# Mutating a nanobody against a DUF4325 protein

The nanobody covers a mostly helical surface of a DUF4325 domain-containing protein from Burkholderiales, where hydrophobic side chains lie among lysines and arginines.

Target sequence: MTSLFRVAVPERFKLATRPNGVEARNFVLQTLKDYDSIELDFMGAHLSPSFADECVGILCQILGWEAFKTRIRLANVSDDSKSLIRHVVGRRRAQLDATPASH

Starting nanobody: EVQLVESGGGLVQPGRSLTLSCAASGFSIDLEVMGWYRQAPGKQRELVAAIYFDDTEYADSVKGRFTISRDNAKNSIYLQMNSLRPEDTALYYCALRRLSAGLDPDNAAIYWGQGTQVTVSS

The predicted pose of the binder on its target:
């Protein structure tokens, strides 16, 4: 059996700036200690590029693609922000595949 | 509000090809996990193919013969079925699929189309 936590991201975090993206990512990582998966409900709100990269792109980099694919659900992303999220996730995946050295 | 409408099914001879289409409305398919499932009479519904970002998955029985694709501009997915066999006979469904279906099988918030029949016989 699997557990899912649902969060309305705009109700907890501002969706702009890099520091706010880091805070949202930290919340996700802490939540995943207690839940199998998390649903990030963006409620149709716009995400800045820096927030999207920190919250979602780097999240994928930390988790790796297989864990990101199975544990992170993205909901109600506005059409304008869908391409942005695809871009930041795609870039971080490519970096992960190309850099096997551990740090 | 979410709708998935399949088309392109039919009766074909073994070895022939078909292309199934699924038009989505009420949401953008971009960033969503989309898939094709099939159900033959007396059998369980099974995953045929799925697409998420640029990642695709296929059932072993169709690898090399079927190709899933997405056209975000048309808000549609497709299934190109080549080298069809009688065992491919089934009702084919387009589905909006949750990423964590294997992690959360009891929370299967999957939207289904009505299905399109594919019949492969001589």
């Amino acid at each position: 059996m699997t557990s899912l936590f649902r969060v309305a991201v705009p109700e907890r975090f501002k969706l702009a700036t890099r520091p706010n993206g880091v805070e949202a990512r930290n919340f996700v990582l802490q939540t995943l200690k207690d839940y199998d998966s998390i649903e990030l409900d963006f409620m149709g709100a716009h995400l800045s590029p820096s927030f999207a990269d920190e919250c979602v792109g780097i999240l994928c980099q930390i988790l790796g693609w297989e864990a990101f694919k199975t544990r992170i659900r993205l909901a109600n992303v506005s059409d304008d922000s869908k391409s942005l999220i695809r871009h930041v996730v795609g870039r971080r995946r490519a970096q992960l595949d190309a850099t096997p050295a551990s740090h | 509000e979410v709708q998935l409408v399949e088309s392109g099914g039919g009766l074909v001879q073994p070895g022939r090809s078909l292309t199934l289409s699924c038009a989505a409305s009420g949401f953008s398919i971009d960033l969503e996990v989309m898939g094709w499932y099939r159900q033959a009479p007396g059998k369980q519904r099974e995953l045929v193919a799925a697409i998420y970002f640029d990642d695709t998955e296929y059932a072993d029985s169709v690898k090399g013969r079927f190709t899933i694709s997405r056209d975000n501009a048309k808000n549609s997915i497709y299934l190109q079925m080549n080298s069809l066999r009688p065992e491919d006979t089934a009702l084919y469904y387009c589905a909006l699929r949750r990423l964590s279906a294997g992690l959360d099988p009891d929370n299967a918030a999957i939207y289904w189309g009505q299905g399109t029949q594919v019949t492969v016989s001589s």

At the outset, the binder's CDR1 loop meets target V77, K82, I85 and R86, while CDR2 meets target W65, K69, V89 and R93. Numbering is sequential along each chain, with no antibody scheme applied.

All structures, and all verdicts on whether binding gains, loses or holds, are computed rather than measured. Each mutant is made from and compared with the baseline, the best design so far.

## Y52W and F53M

Q: What happens when Y52W and F53M replace neighbouring aromatics in CDR2?

A: Predicted affinity decreases sharply. In the baseline, Y52 rests against target W65 and K69, and F53 against target W65 and V89. The mutant cannot be placed reliably. A bulkier ring at 52, a missing ring at 53, or both could be responsible.

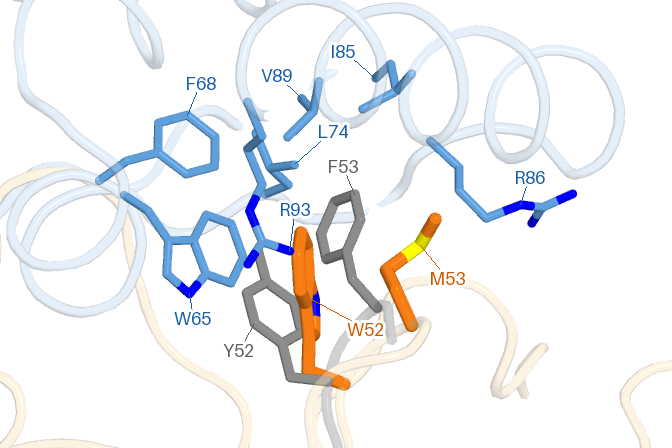
Y52W and F53M, laid onto the baseline pose near target W65, F68 and V89, with old side chains gray, new ones orange and target residues blue. In every panel, a dashed line is a polar contact in that particular model; the discussion ignores those that don't recur across predictions.

## S100Y

Q: How does S100Y, a larger side chain in CDR3, fare?

A: Predicted affinity is essentially unchanged, and the baseline stays. Serine only grazes target R73, and although the binder shifts, tyrosine finds no lasting partner.

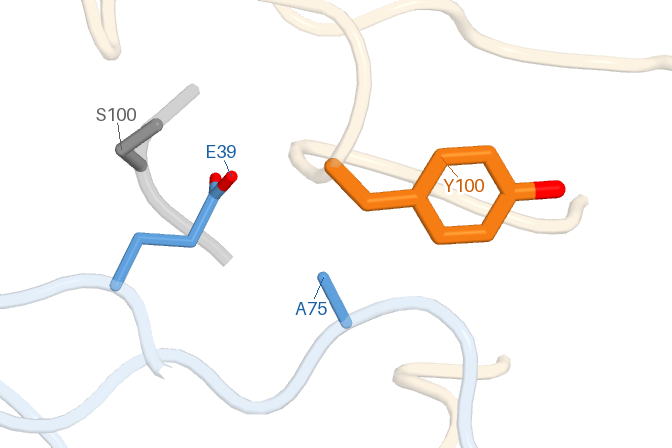
S100Y near target E39 and A75, with the old binder laid onto the new pose.

## Y52N and R98S

Q: What follows from Y52N in CDR2 together with R98S in CDR3?

A: There is a large decrease in predicted affinity, with no dependable binding position. Y52 lies against target W65 and K69, whereas R98 has no stable contact in this baseline. Losing the ring is the likelier cause, though the mutations are not tested separately.

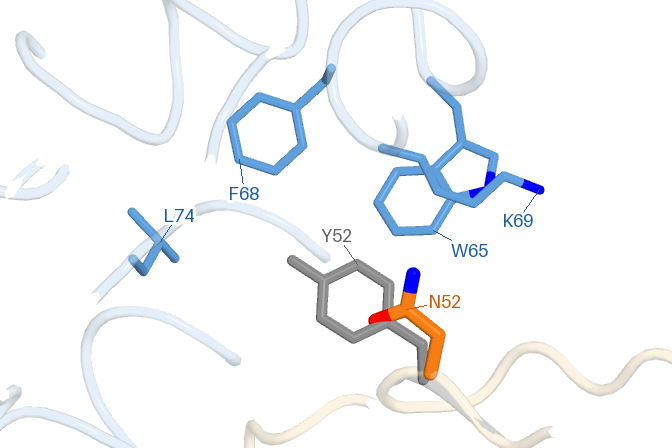
Y52N, laid onto the baseline pose near target W65, F68 and K69.

## L31E

Q: What does L31E, an acidic substitution in CDR1, do?

A: It decreases predicted affinity greatly. Leucine nestles among target V77, K82, I85 and R86, and the mutant has no convincing placement. Despite the positive charges nearby, this site probably offers mainly hydrocarbon surface, where burying a carboxylate is costly.

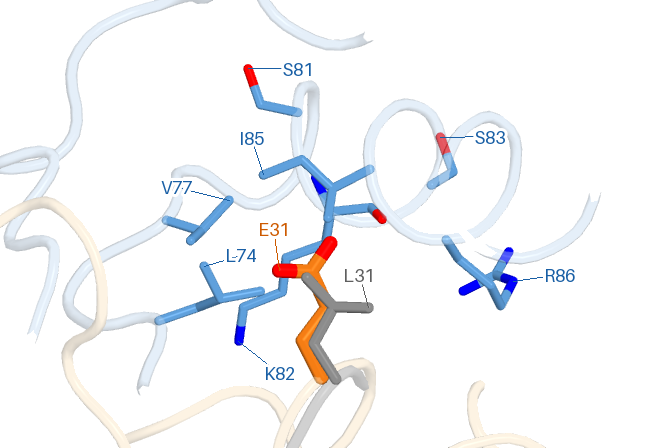
L31E, laid onto the baseline pose among target V77, K82, I85 and R86.

## L31F

Q: What does L31F, an aromatic substitution at the same position, do?

A: Predicted affinity increases, and L31F enters the baseline. Phenylalanine keeps leucine's partners and also reaches target L74, suggesting that it fills the hydrophobic site more completely. The binder shifts: its D54 loses a salt bridge to target R93, its D55 settles against that arginine, and its S28 trades a backbone hydrogen bond for a side-chain one with target K82.

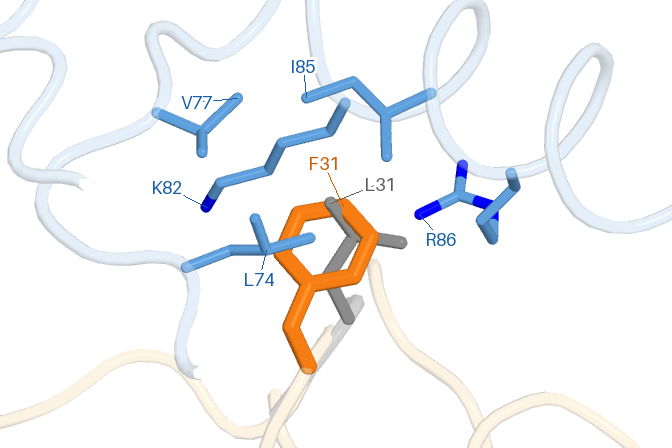
L31F among target L74, V77, K82, I85 and R86.

## D55W

Q: How does the design respond to D55W in CDR2?

A: Predicted affinity decreases steeply. Aspartate hydrogen-bonds to target W65 and forms salt bridges with target K69 and R93. With tryptophan, no reliable complex emerges, plausibly because it removes the charge and crowds a polar site.

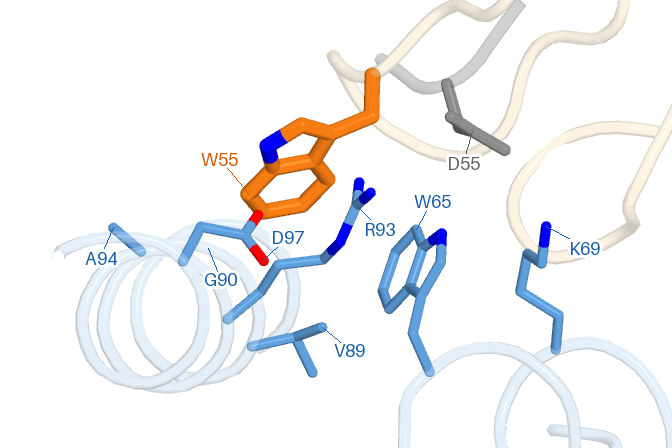
D55W beside target W65, K69 and R93.

## A101R

Q: What is the effect of A101R in CDR3?

A: An increase in predicted affinity makes this the new baseline. Alanine only brushes target T2, D36 and T70. The longer arginine forms a salt bridge with target D36 and lies against target R71, apparently outweighing the repulsion between like charges. Binder Y52 also gains contact with target F68, and binder L99 with target T70.

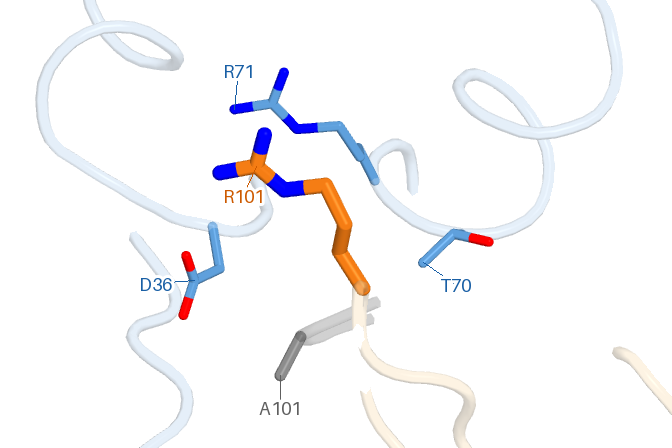
A101R near target D36, T70 and R71, with the old binder laid onto the new pose.

## L99P

Q: What happens when L99P puts proline into CDR3?

A: Predicted affinity decreases. Leucine leans on target K69 and T70, while proline meets target T70 and R73. The binder's framework R70 also comes near the like-charged target R86. Proline's constrained backbone may seat the loop less favorably.

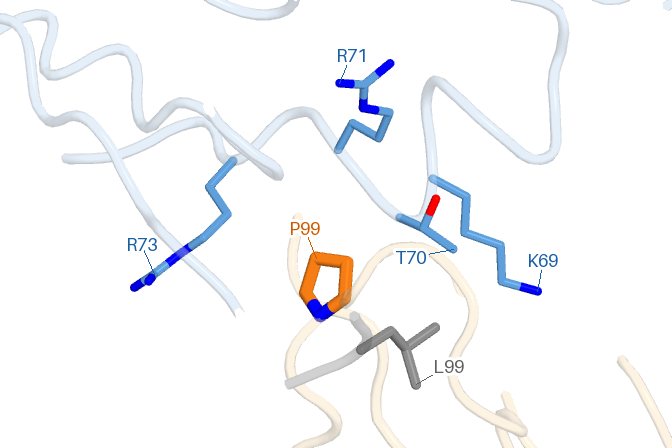
L99P near target K69, T70, R71 and R73.

## A109K

Q: Does A109K, further along CDR3, make a difference?

A: Yes, predicted affinity decreases markedly. Neither side chain holds a steady contact with the target, so local contacts do not explain it. The effect may be indirect, since binder Y52 loses target F68 and binder L99 loses target K69 and T70.

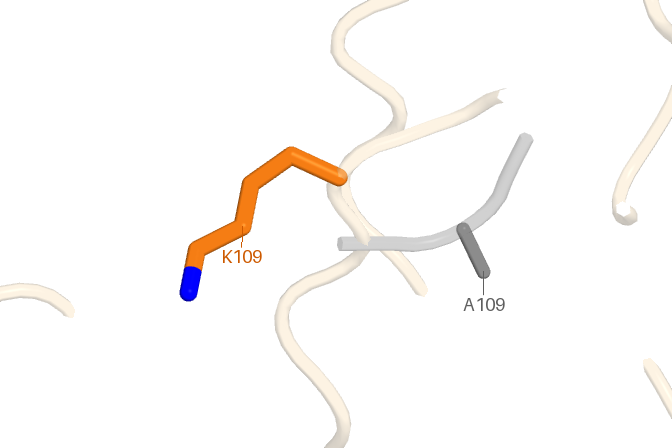
A109K, with the old binder laid onto the new pose and no target residue close enough to draw.

## F31L

Q: What happens when F31L restores the original CDR1 residue?

A: A large decrease in predicted affinity follows. Leucine no longer reaches target L74, and the binder shifts. Its D30 loses a salt bridge to target K82, and its V33 loses contact with target K69. The ring thus seems both to fill its own site and to position its neighbours.

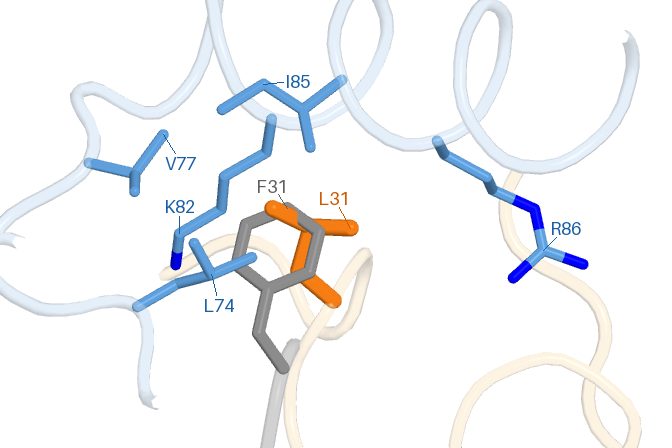
F31L among target L74, V77, K82, I85 and R86.

## V33W

Q: How does V33W in CDR1 fare?

A: Predicted affinity decreases substantially. Valine sits against target K69, but tryptophan makes no persistent contact. Binder F31 and F53 both lose target R86, and binder L99 loses target K69, as though the bulk unsettles the interface. A new salt bridge from binder E32 to target R73 does not compensate.

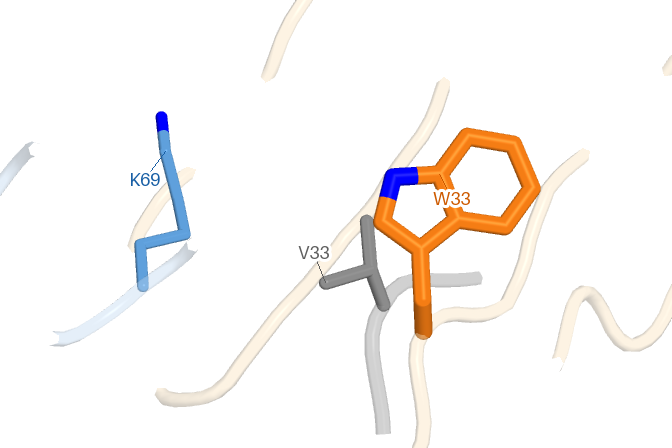
V33W beside target K69.

## F31T and R98S

Q: What results from pairing F31T in CDR1 with R98S in CDR3?

A: The pair sharply decreases predicted affinity and leaves the binding position uncertain. Threonine is probably too small and polar to replace F31 against target L74, V77 and I85. However, binder R98 rests on target R73 in this baseline, so its loss may also matter.

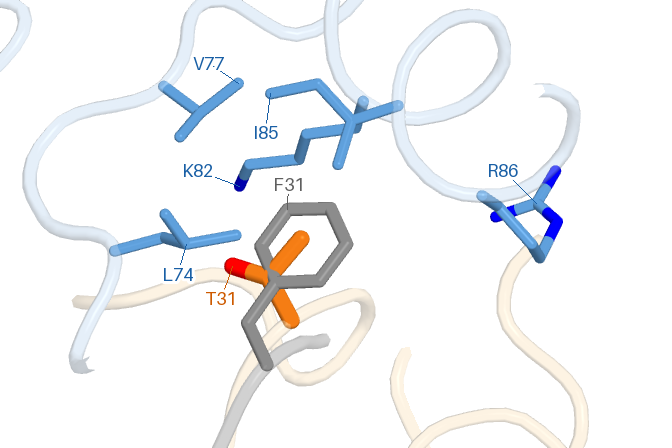
F31T among target L74, V77, K82, I85 and R86.

## Y52I and E57D

Q: What do Y52I and E57D, both in CDR2, do together?

A: Predicted affinity decreases greatly, and the mutant has no trustworthy placement. Y52 spans target W65, F68 and K69, while E57 only skims target K69. Branched isoleucine may be a poor substitute for a flat ring, although a contribution from E57D cannot be excluded.

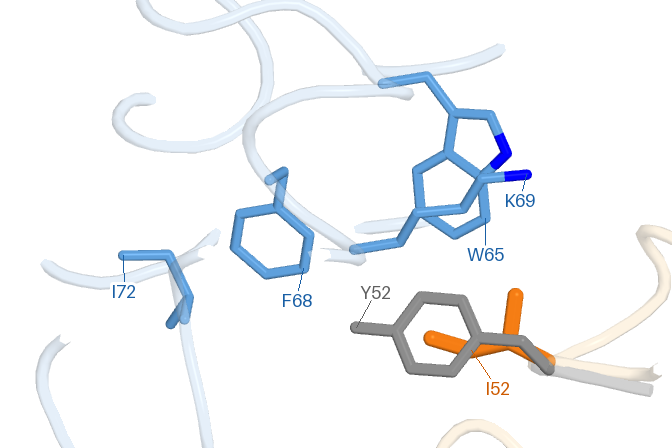
Y52I near target W65, F68, K69 and I72.

## D55E and R101G

Q: How does the design respond to D55E in CDR2 with R101G in CDR3?

A: Predicted affinity decreases. Glutamate preserves the hydrogen bond to target W65 and the salt bridges to target K69 and R93, though it no longer packs against R93. Glycine gives up the salt bridge to target D36 and the packing on target R71. Binder V33 and Y52 also lose target K69 and F68, respectively. R101G looks more disruptive, but neither mutation is isolated.

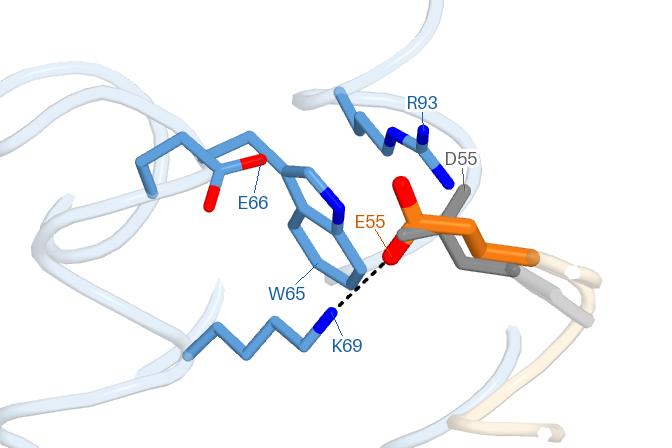
D55E near target W65, E66, K69 and R93.

## S28R and R101W

Q: What comes of combining S28R in CDR1 with R101W in CDR3?

A: The result is a steep decrease in predicted affinity. At binder position 28, a hydrogen bond to target K82 gives way to a positive charge beside that lysine. At 101, tryptophan makes only glancing contact with target D36, where arginine forms a salt bridge. Either loss of complementarity could contribute.

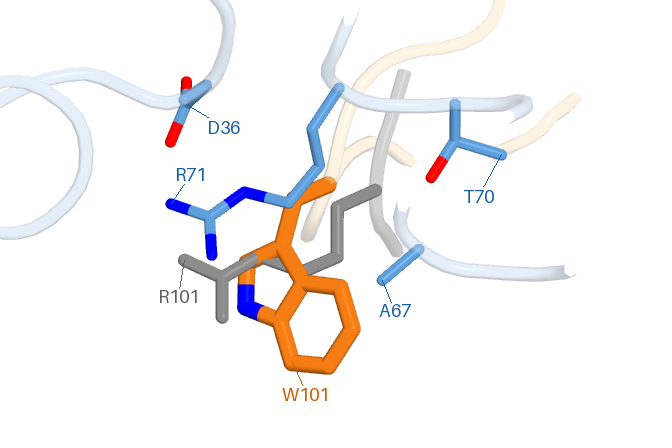
R101W near target D36, T70 and R71.

## D30S

Q: What is the effect of D30S in CDR1?

A: Predicted affinity decreases sharply. Aspartate lies against target K82 and forms salt bridges with both that lysine and target R86. With serine, the binder cannot be positioned with any certainty. A short, neutral side chain probably cannot stand in for a carboxylate that engages two positive charges at once.

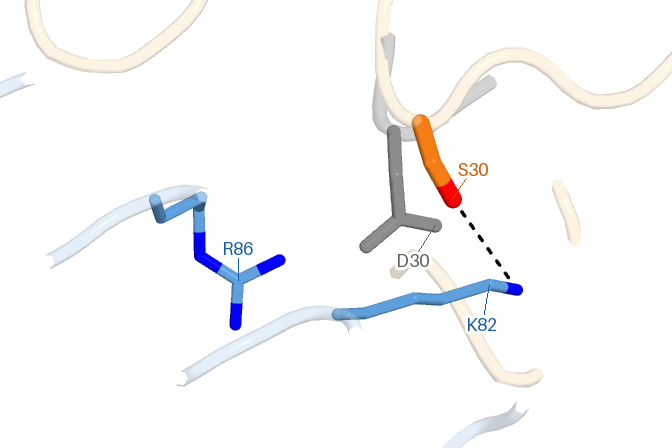
D30S beside target K82 and R86.

## S28D and V33Q

Q: What comes of combining S28D with V33Q, both in CDR1?

A: Predicted affinity increases, and both mutations join the baseline. Aspartate replaces serine's hydrogen bond to target K82 with a salt bridge, despite lying near the acidic target D79. Glutamine exchanges valine's packing on target K69 for a hydrogen bond to that residue's backbone. Binder F53 also gains contact with target I85. Both new polar interactions look useful, but they arrive together, so the credit cannot be divided.

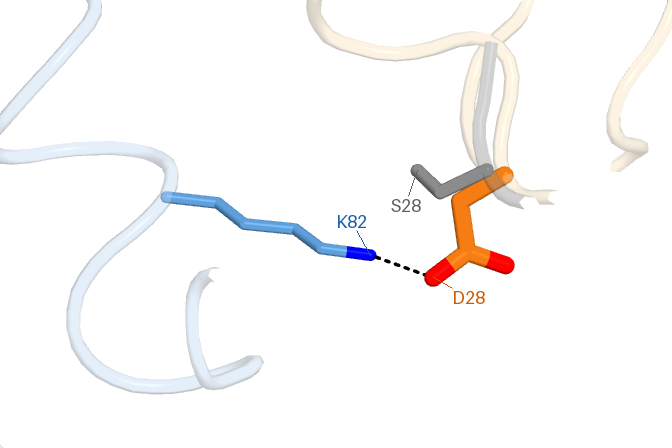
S28D beside target K82.

## The final design: S28D, L31F, V33Q and A101R

The best design overall carries S28D, L31F, V33Q and A101R. Its predicted affinity is far higher than that of the starting nanobody, and its interface is modelled with confidence.

Final nanobody: EVQLVESGGGLVQPGRSLTLSCAASGFDIDFEQMGWYRQAPGKQRELVAAIYFDDTEYADSVKGRFTISRDNAKNSIYLQMNSLRPEDTALYYCALRRLSRGLDPDNAAIYWGQGTQVTVSS

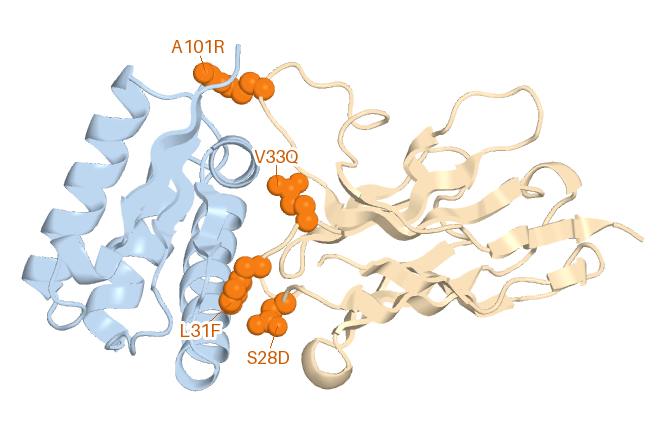
The whole final complex, with the target pale blue, the binder pale orange and the side chains that differ from the start as orange spheres.

## What this target wants from a binder

The predictions favor aromatic side chains on the target's hydrophobic patches, flanked by acidic ones that meet its lysines and arginines. The clearest case is binder position 31, where phenylalanine reaches target L74, V77 and I85 and outperforms leucine in both directions of exchange. Binder Y52 and F53 cover the patch around target W65, F68 and V89. Every mutant that alters them has much lower predicted affinity, although each carries two mutations.

Around these rings, the predictions favor aspartate at binder position 30, facing target K82 and R86, and at 55, facing target K69 and R93. Aspartate at 28 and glutamine at 33 are favored as a pair. In CDR3, leucine is preferred to proline at 99, and arginine to alanine at 101. The salt bridge from that arginine to target D36 is not among the final design's steady contacts, so the reason for its benefit is less certain.

The predictions argue against burying a charge or shrinking the side chain at binder position 31, removing the acids at 30 or 55, and placing tryptophan at 33. A positive charge at 28, beside target K82, is also suspect. Lysine at 109 is disfavored despite having no steady target contact, so even positions outside the interface call for care.